The starting design was a helical minibinder of 67 residues, set against a DUF2190 family protein from Helicobacter.

Target sequence: MFQDEVRATQALGVAGEPSKAIHSYYNTFAGLASDDNVKFGGFVFSSTDANAKEFEAVGANGGNILGICIKDRAFYGNGVSAAVPKGMPITICNAGNVYIETEKVAKRGQSVEVDTTTGEVTFADAAGANASGWYVVVGNATAAKGVIEISTAKL

Starting binder: GKYAKYFRYMYENYSPRQYKKYLEAMKRRVDDDPELREKIKEAIEELKKDPESEEFIKELKDILKNH

Here is the predicted structure of the unmutated complex.
């Protein structure tokens, strides 16, 4: 859980939660975490292993961007960490609004850029070579660390 | 551990239909992944410490069967 401080009088969600800020319609599908780098609120990629099955998803050293690993429902209190254990089933969202955590400043309207080798997320004023197809809806403005809301719907 | 916590998360947050669907997917993986099989065994031992987990543990043990 991040800071209680709110921008529009409400706290942001938890990383990996689907958002309801835009009466969301989600497109989701199942996968299996196939490395140790998958986390809730993190991007996941297709496996580059020649023998990979189509449901395998990785958090680093990946091929195509699949979407974001999300929680099916957001509940507080049981101590589930962001990290998904290798081999566990996950839900991948490739359309909708999701909260993610970042250590970088993100501003409304920026393109969410992701490096499929490292899993690193950055933010740019215009979509670049690493564009994920996601955009910042609610940023952290001046905070270098926090939870933001991103969407596949460009503003 | 993280495996026991993740299984509890699934049990608490997925509908019964989704939960069983994910467990069936794991059965297909566990036969080819001895490390995952061992992690599930460790998770079951951890979950036994919580009496509220008894029904859930039965389903996890079913994943470990070779059928």
């Amino acid at each position: 859980m991040f800071q209680d401080e709110v921008r529009a009088t409400q706290a942001l969600g938890v990383a990996g939660e689907p958002s309801k800020a835009i009466h969301s319609y989600y497109n989701t599908f199942a996968g299996l975490a196939s490395d140790d780098n998958v986390k809730f609120g993190g991007f996941v990629f297709s496996s580059t292993d020649a023998n990979a099955k189509e449901f395998e998803a990785v958090g680093a050293n990946g091929g195509n961007i699949l979407g974001i690993c999300i929680k099916d429902r957001a509940f507080y209190g049981n101590g589930v960490s962001a990290a998904v254990p290798k081999g566990m089933p996950i839900t991948i969202c490739n359309a909708g609004n999701v909260y993610i955590e970042t250590e970088k400043v993100a501003k409304r309207g920026q393109s969410v850029e992701v490096d499929t080798t490292t899993g690193e997320v950055t933010f740019a004023d215009a979509a670049g070579a690493n564009a994920s197809g996601w955009y910042v809806v609610v940023g952290n403005a001046t905070a270098a660390k926090g939870v933001i809301e991103i969407s596949t719907a460009k503003l | 551990g993280k495996y026991a916590k993740y299984f509890r998360y699934m049990y608490e947050n997925y509908s019964p239909r989704q939960y069983k669907k994910y467990l069936e997917a794991m059965k297909r993986r566990v036969d080819d992944d001895p490390e995952l099989r061992e992690k599930i065994k460790e998770a079951i031992e951890e979950l036994k410490k919580d009496p509220e987990s008894e029904e859930f543990i039965k389903e996890l043990k079913d994943i470990l069967k070779n059928h």

The binder's first helix laid Y3, Y6, F7 and M10 along the target's P85, M88 and P89, while its Y9 reached F40, K71 and V80. From the second helix, Y22 and M26 also met target P89, and R29 formed a salt bridge with target E56. All structures and binding changes here came from computation, not from the lab. Mutations always refer to the binder.

## Candidate 1: Y9K+L36R

Following Y9K+L36R, the target was predicted to be bound far worse than by the starting design. No reliable pose emerged. Y9 had hydrogen-bonded to the target's D72 backbone besides packing its ring, and L36 had rested on target G87, so both new charges replaced packing groups.

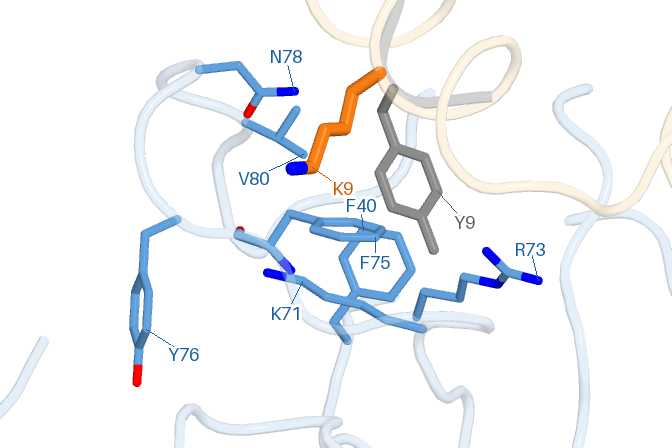
Y9K on the earlier pose near target F40, K71 and V80, with the old side chain gray, the new one orange and target residues blue. Only one of the repeated predictions is pictured each time, with dashes for its possible hydrogen bonds; only those that persist from model to model count as bonds in the text.

## Candidate 2: Y3E+R29E+L36E

Predicted binding after Y3E+R29E+L36E was far worse than that of the running best, still the starting design. The model found no convincing placement. Y3 had covered target P85 and M88, which glutamate would do poorly, and R29E probably turned attraction to target E56 into repulsion.

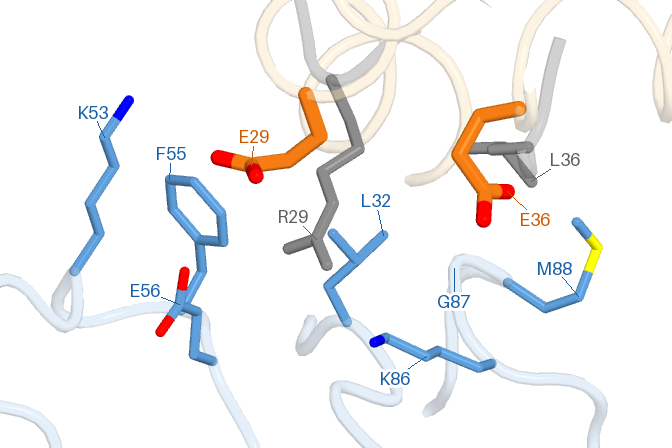
R29E and L36E near target L32, E56 and G87.

## Candidate 3: E12K

The E12K variant was expected to associate more readily than the running best, and replaced it. E12 had hydrogen-bonded to target N78, whereas K12 had no lasting partner. Binder M26 gained target L32, but Y9 lost its bond to the target's D72 backbone. These contacts did not explain the gain.

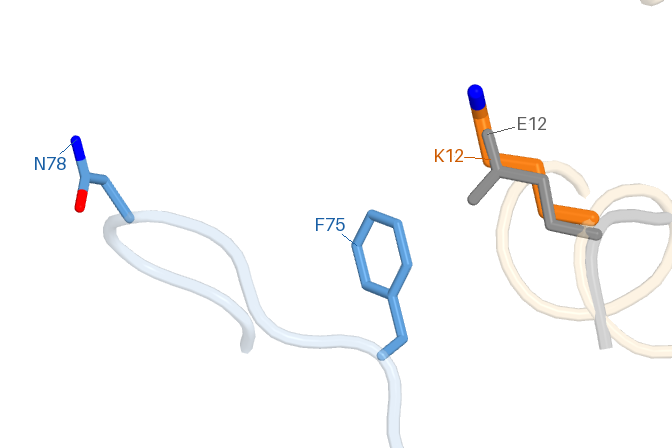
E12K beside target F75 and N78.

## Candidate 4: F7Y+N13S+Y14K+L36A

Applied to this binder, F7Y+N13S+Y14K+L36A was predicted to be highly detrimental, leaving no dependable pose. F7 had lain on target M88, Y14 had hydrogen-bonded to target D72, and L36 had met target G87, while N13 only grazed the surface. Lost or more polar packing groups may have been responsible.

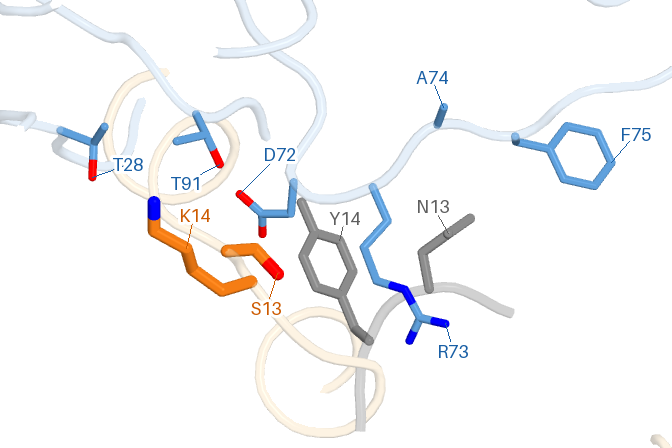
N13S and Y14K on the earlier pose, near target D72, R73 and F75.

## Candidate 5: K2E+R29Y

Carrying K2E+R29Y, the modelled complex appeared more stable than the running best, and both mutations were kept. R29 had paired with target E56 but sat near the like charge of K86. Y29 lay against target L32, S34, K86 and G87 and hydrogen-bonded to S34 and E56, plausibly supplying a polar partner without the repulsion.

E2 only brushed target P85, where K2 had packed. The pose shifted, bringing binder K21 and Y22 onto target F55 and drawing Y6 off F40 and V84.

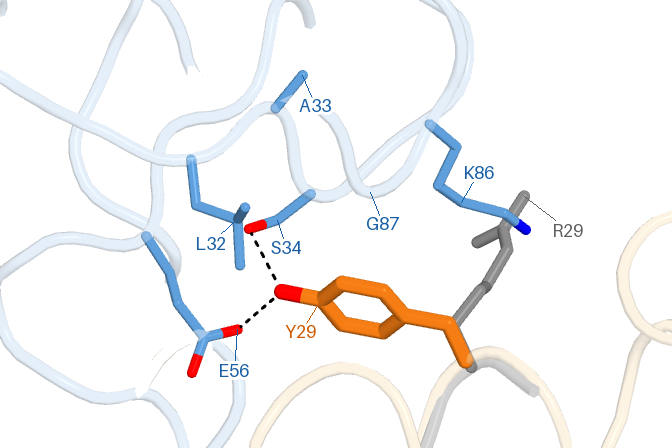
R29Y among target L32, S34, E56 and K86, with the old binder laid onto the new pose.

## Candidate 6: G1S+K5M+Y14F

G1S+K5M+Y14F seemed to help predicted binding, and this candidate became the running best. Position 1 stayed off the target, and F14 met target P89 as Y14 had. M5 settled against target N78, whereas K5 had only skimmed V80. The uncharged chain may have packed better, though its effect was not isolated.

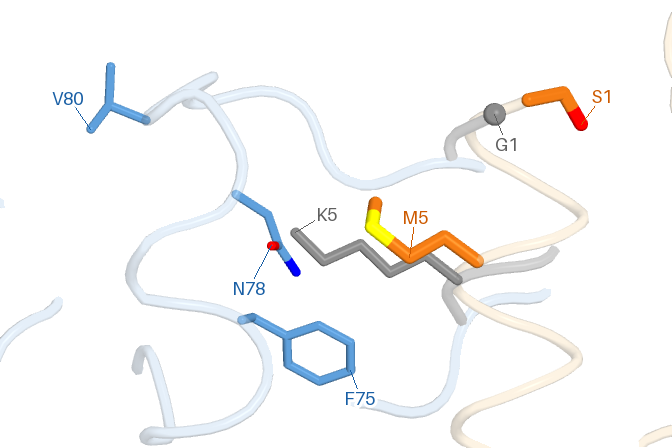
K5M and G1S, with target F75, N78 and V80.

## Candidate 7: E2S+Y9K+F14G+Y29Q

Following E2S+Y9K+F14G+Y29Q, the target was expected to be bound far worse than by the running best. No trustworthy pose remained. Three aromatic rings went at once: Y9 from target A74, F75 and P89, F14 from P89, and Y29 from the site around S34. E2 had touched target P85. The blame could not be divided.

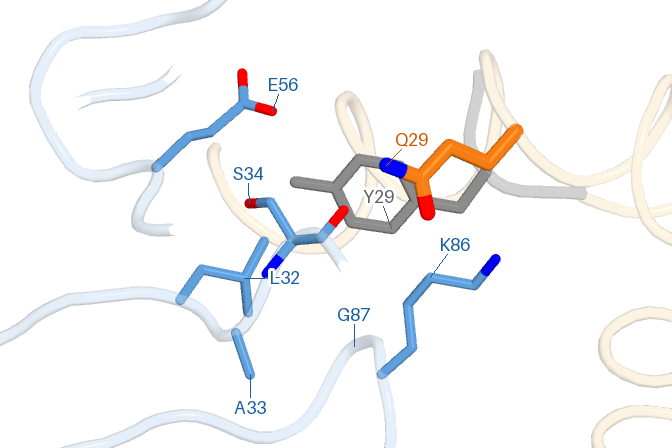
Y29Q on the earlier pose, near target S34, E56 and K86.

## Candidate 8: Y6Q+R28D

Computed binding after Y6Q+R28D was far worse than that of the running best, and the placement was uncertain. Y6 had covered target F75, P85 and M88, a nonpolar patch ill suited to glutamine. R28 had formed salt bridges with target D49 and E56, which aspartate would probably repel.

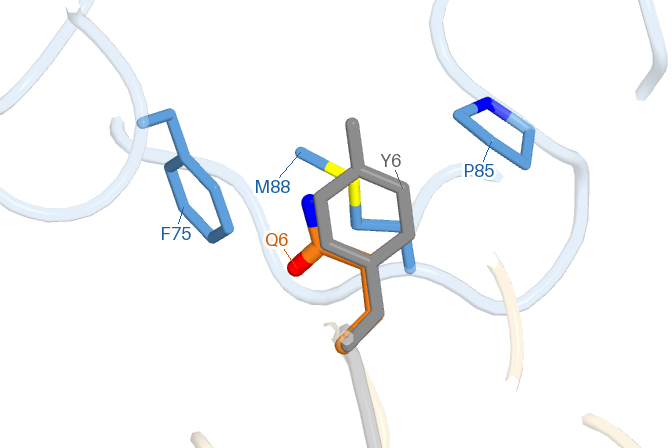
Y6Q on the earlier pose, beside target F75, P85 and M88.

## Candidate 9: Y22M+R28Q+Y29F+D33L

The Y22M+R28Q+Y29F+D33L variant was predicted to associate far less readily than the running best. In a shifted pose, M22 kept target P89 but lost L32 and F55. Q28 gave up the salt bridges to target D49 and E56, L33 lost the one to K86, and F29 had no hydroxyl for S34 and E56. New packing on target L32 apparently could not compensate.

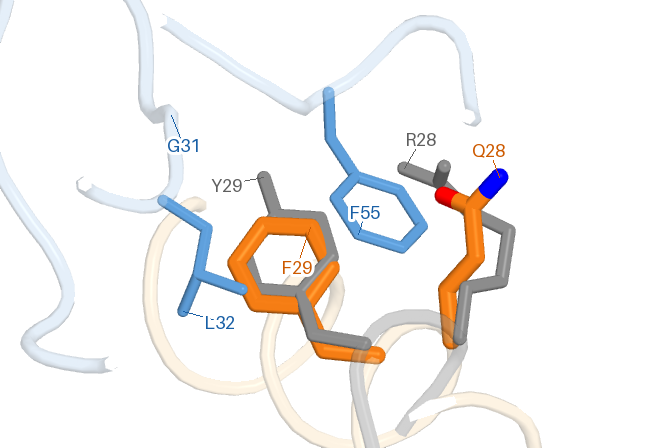
Y29F and R28Q near target G31, L32 and F55, with the old binder laid onto the new pose.

## Candidate 10: Y22L+M26L+Y29V

Applied to the running best, Y22L+M26L+Y29V was predicted to be detrimental. The leucines still packed, L22 on target A30, G31 and F55, and L26 on L32 and G87. The short V29 retained target S34 and K86 but lost L32, G87 and the hydrogen bonds, a plausible source of the decline.

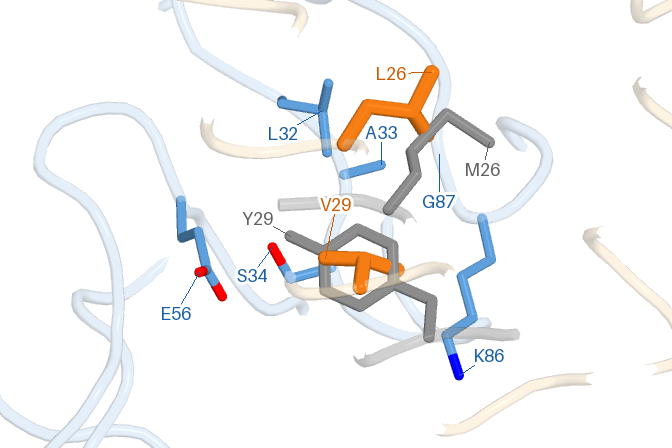
Y29V and M26L near target L32, S34, E56 and G87.

## Candidate 11: E2K+Y29F+D33M+L36Q

Carrying E2K+Y29F+D33M+L36Q, the modelled complex appeared far less stable than the running best. F29 preserved most of the ring's packing but not the bonds to target S34 and E56. M33 touched target K86 without a salt bridge, K2 left target P85, and position 36 stayed marginal. Losing the polar pairings was a likely cost.

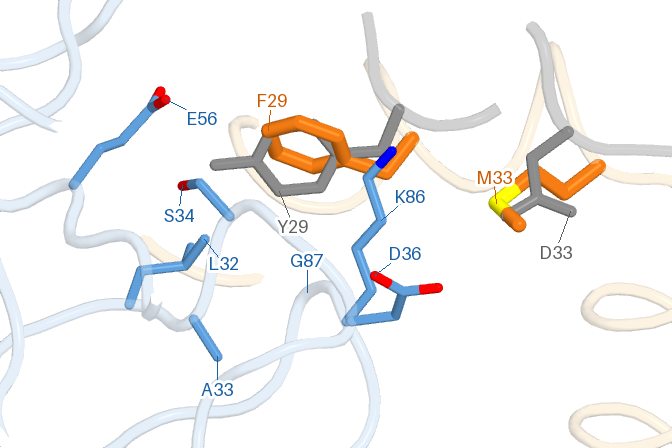
Y29F and D33M near target S34, D36, E56 and K86.

## Candidate 12: M5H+Y22F+A25V+R28L

M5H+Y22F+A25V+R28L seemed to hurt predicted binding badly, and no credible pose was found. A25 had sat against target F55 and E56, where branched valine may not fit, and leucine could not replace R28's salt bridges. The contacts of M5 with target N78, and of Y22 with L32, F55 and P89, were also at stake.

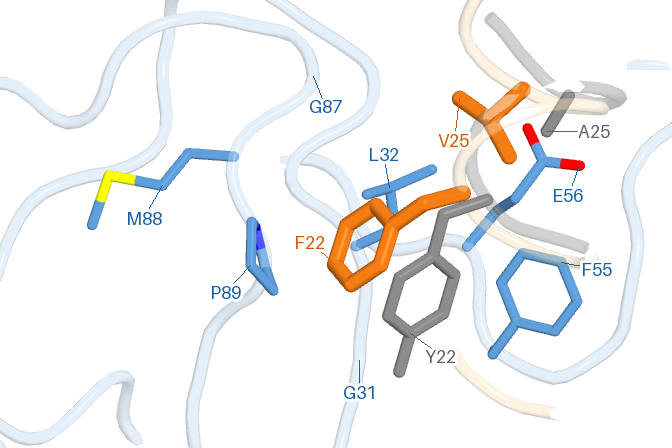
Y22F and A25V on the earlier pose, near target L32, F55 and E56.

## Candidate 13: M10Y

Following M10Y, the target was predicted to be bound far worse than by the running best. Y10 added target F75 and I90 to methionine's contact with P89. Meanwhile binder A25 left target F55, M26 left G87, and Y3 lost its bond to the K86 backbone. The bulkier ring may have pried other parts of the interface loose.

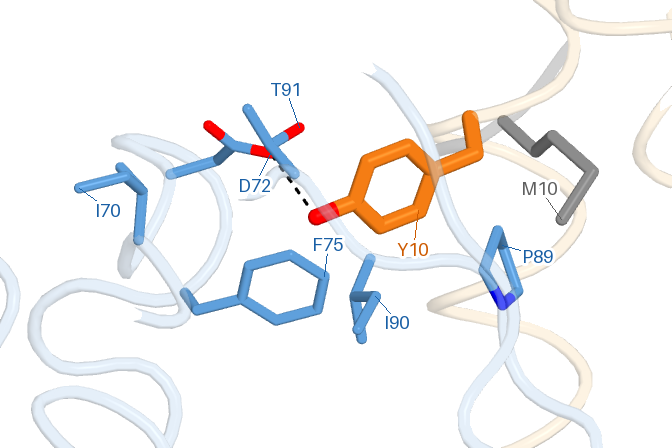
M10Y near target F75, P89 and I90, with the old binder laid onto the new pose.

## Candidate 14: K21M+Y22L+M26L+K41R

Predicted binding after K21M+Y22L+M26L+K41R was better than that of the running best, and all four were carried forward. M21 kept target F55, L22 met G31, L32 and F55, and L26 kept G87, while R41 stayed off the target. Binder Y6 gained target F40, V84 and P89, although Y3 and Y9 lost hydrogen bonds.

The more nonpolar face may have suited F55. The same leucines had appeared in candidate 10, suggesting that retaining Y29 mattered, though M21 and R41 also differed.

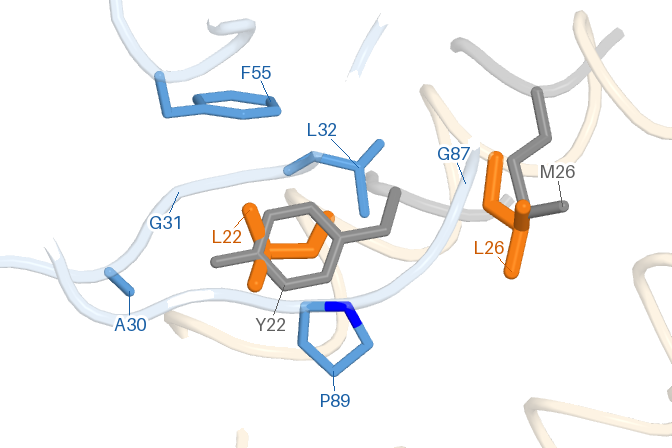
Y22L and M26L against target G31, L32, F55 and G87.

## Candidate 15: F14Y

The F14Y variant was expected to associate far less readily than the running best. Both rings lay on target A30, so the contacts offered no explanation. The added hydroxyl may have lacked a partner in this pose, although earlier designs had accommodated Y14.

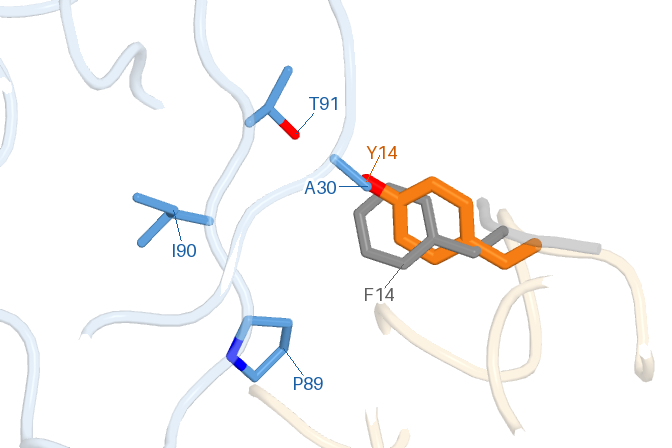
F14Y beside target A30, P89 and T91.

## Candidate 16: Y6R+M10P+F14I

Applied to this binder, Y6R+M10P+F14I was predicted to be severely detrimental, and the pose changed. Y6 had spanned a broad patch including target F40, Y76, V84 and M88, but R6 held nothing. P10 lost target P89 and probably disrupted the helix, while I14 only grazed A30 and nearby residues.

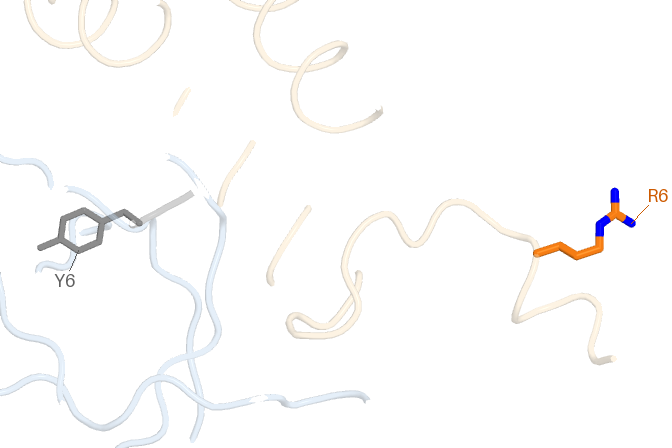
Y6R with the old binder laid onto the new pose, and no target residue close enough to draw.

## The resulting design

Candidate 14 was the best overall, with a confidently modelled interface and predicted binding far better than at the start. It carried G1S+K2E+K5M+E12K+Y14F+K21M+Y22L+M26L+R29Y+K41R.

Final binder: SEYAMYFRYMYKNFSPRQYKMLLEALKRYVDDDPELREKIREAIEELKKDPESEEFIKELKDILKNH

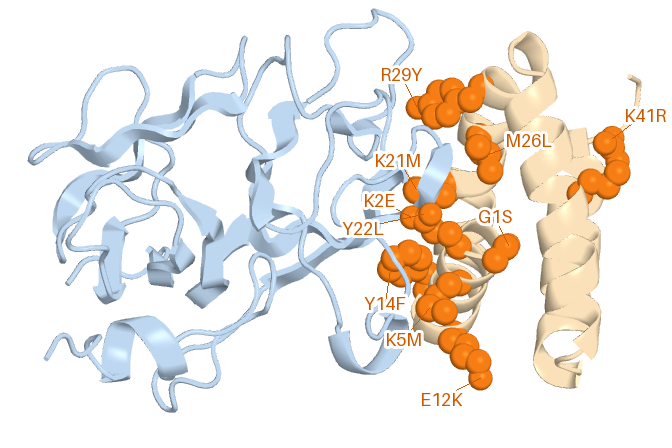
The final complex, with the target pale blue, the binder pale orange and the mutated side chains as orange spheres.

On the first helix, the predictions favored aromatic cover of the target's nonpolar surface: binder Y3 and F7 on M88, Y6 across F40, V84, P85 and P89, and Y9 on F75 and Y76 with a hydrogen bond to T91. Methionine suited binder positions 5 and 10, and phenylalanine suited loop position 14 against target A30.

On the second helix, they favored nonpolar M21, L22 and a small A25 around target F55, with L26 on G87. Target E56 was served by positive R28 and by Y29, whose ring packed while its hydroxyl bonded to S34 and E56.

The clearest things to avoid were tyrosine at position 10 and, in the final pose, at 14, since each was tested alone. Combined mutations also argued against polar or charged replacements for Y3, Y6 and Y9, acids facing target E56, and giving up R28 or the hydroxyl of Y29.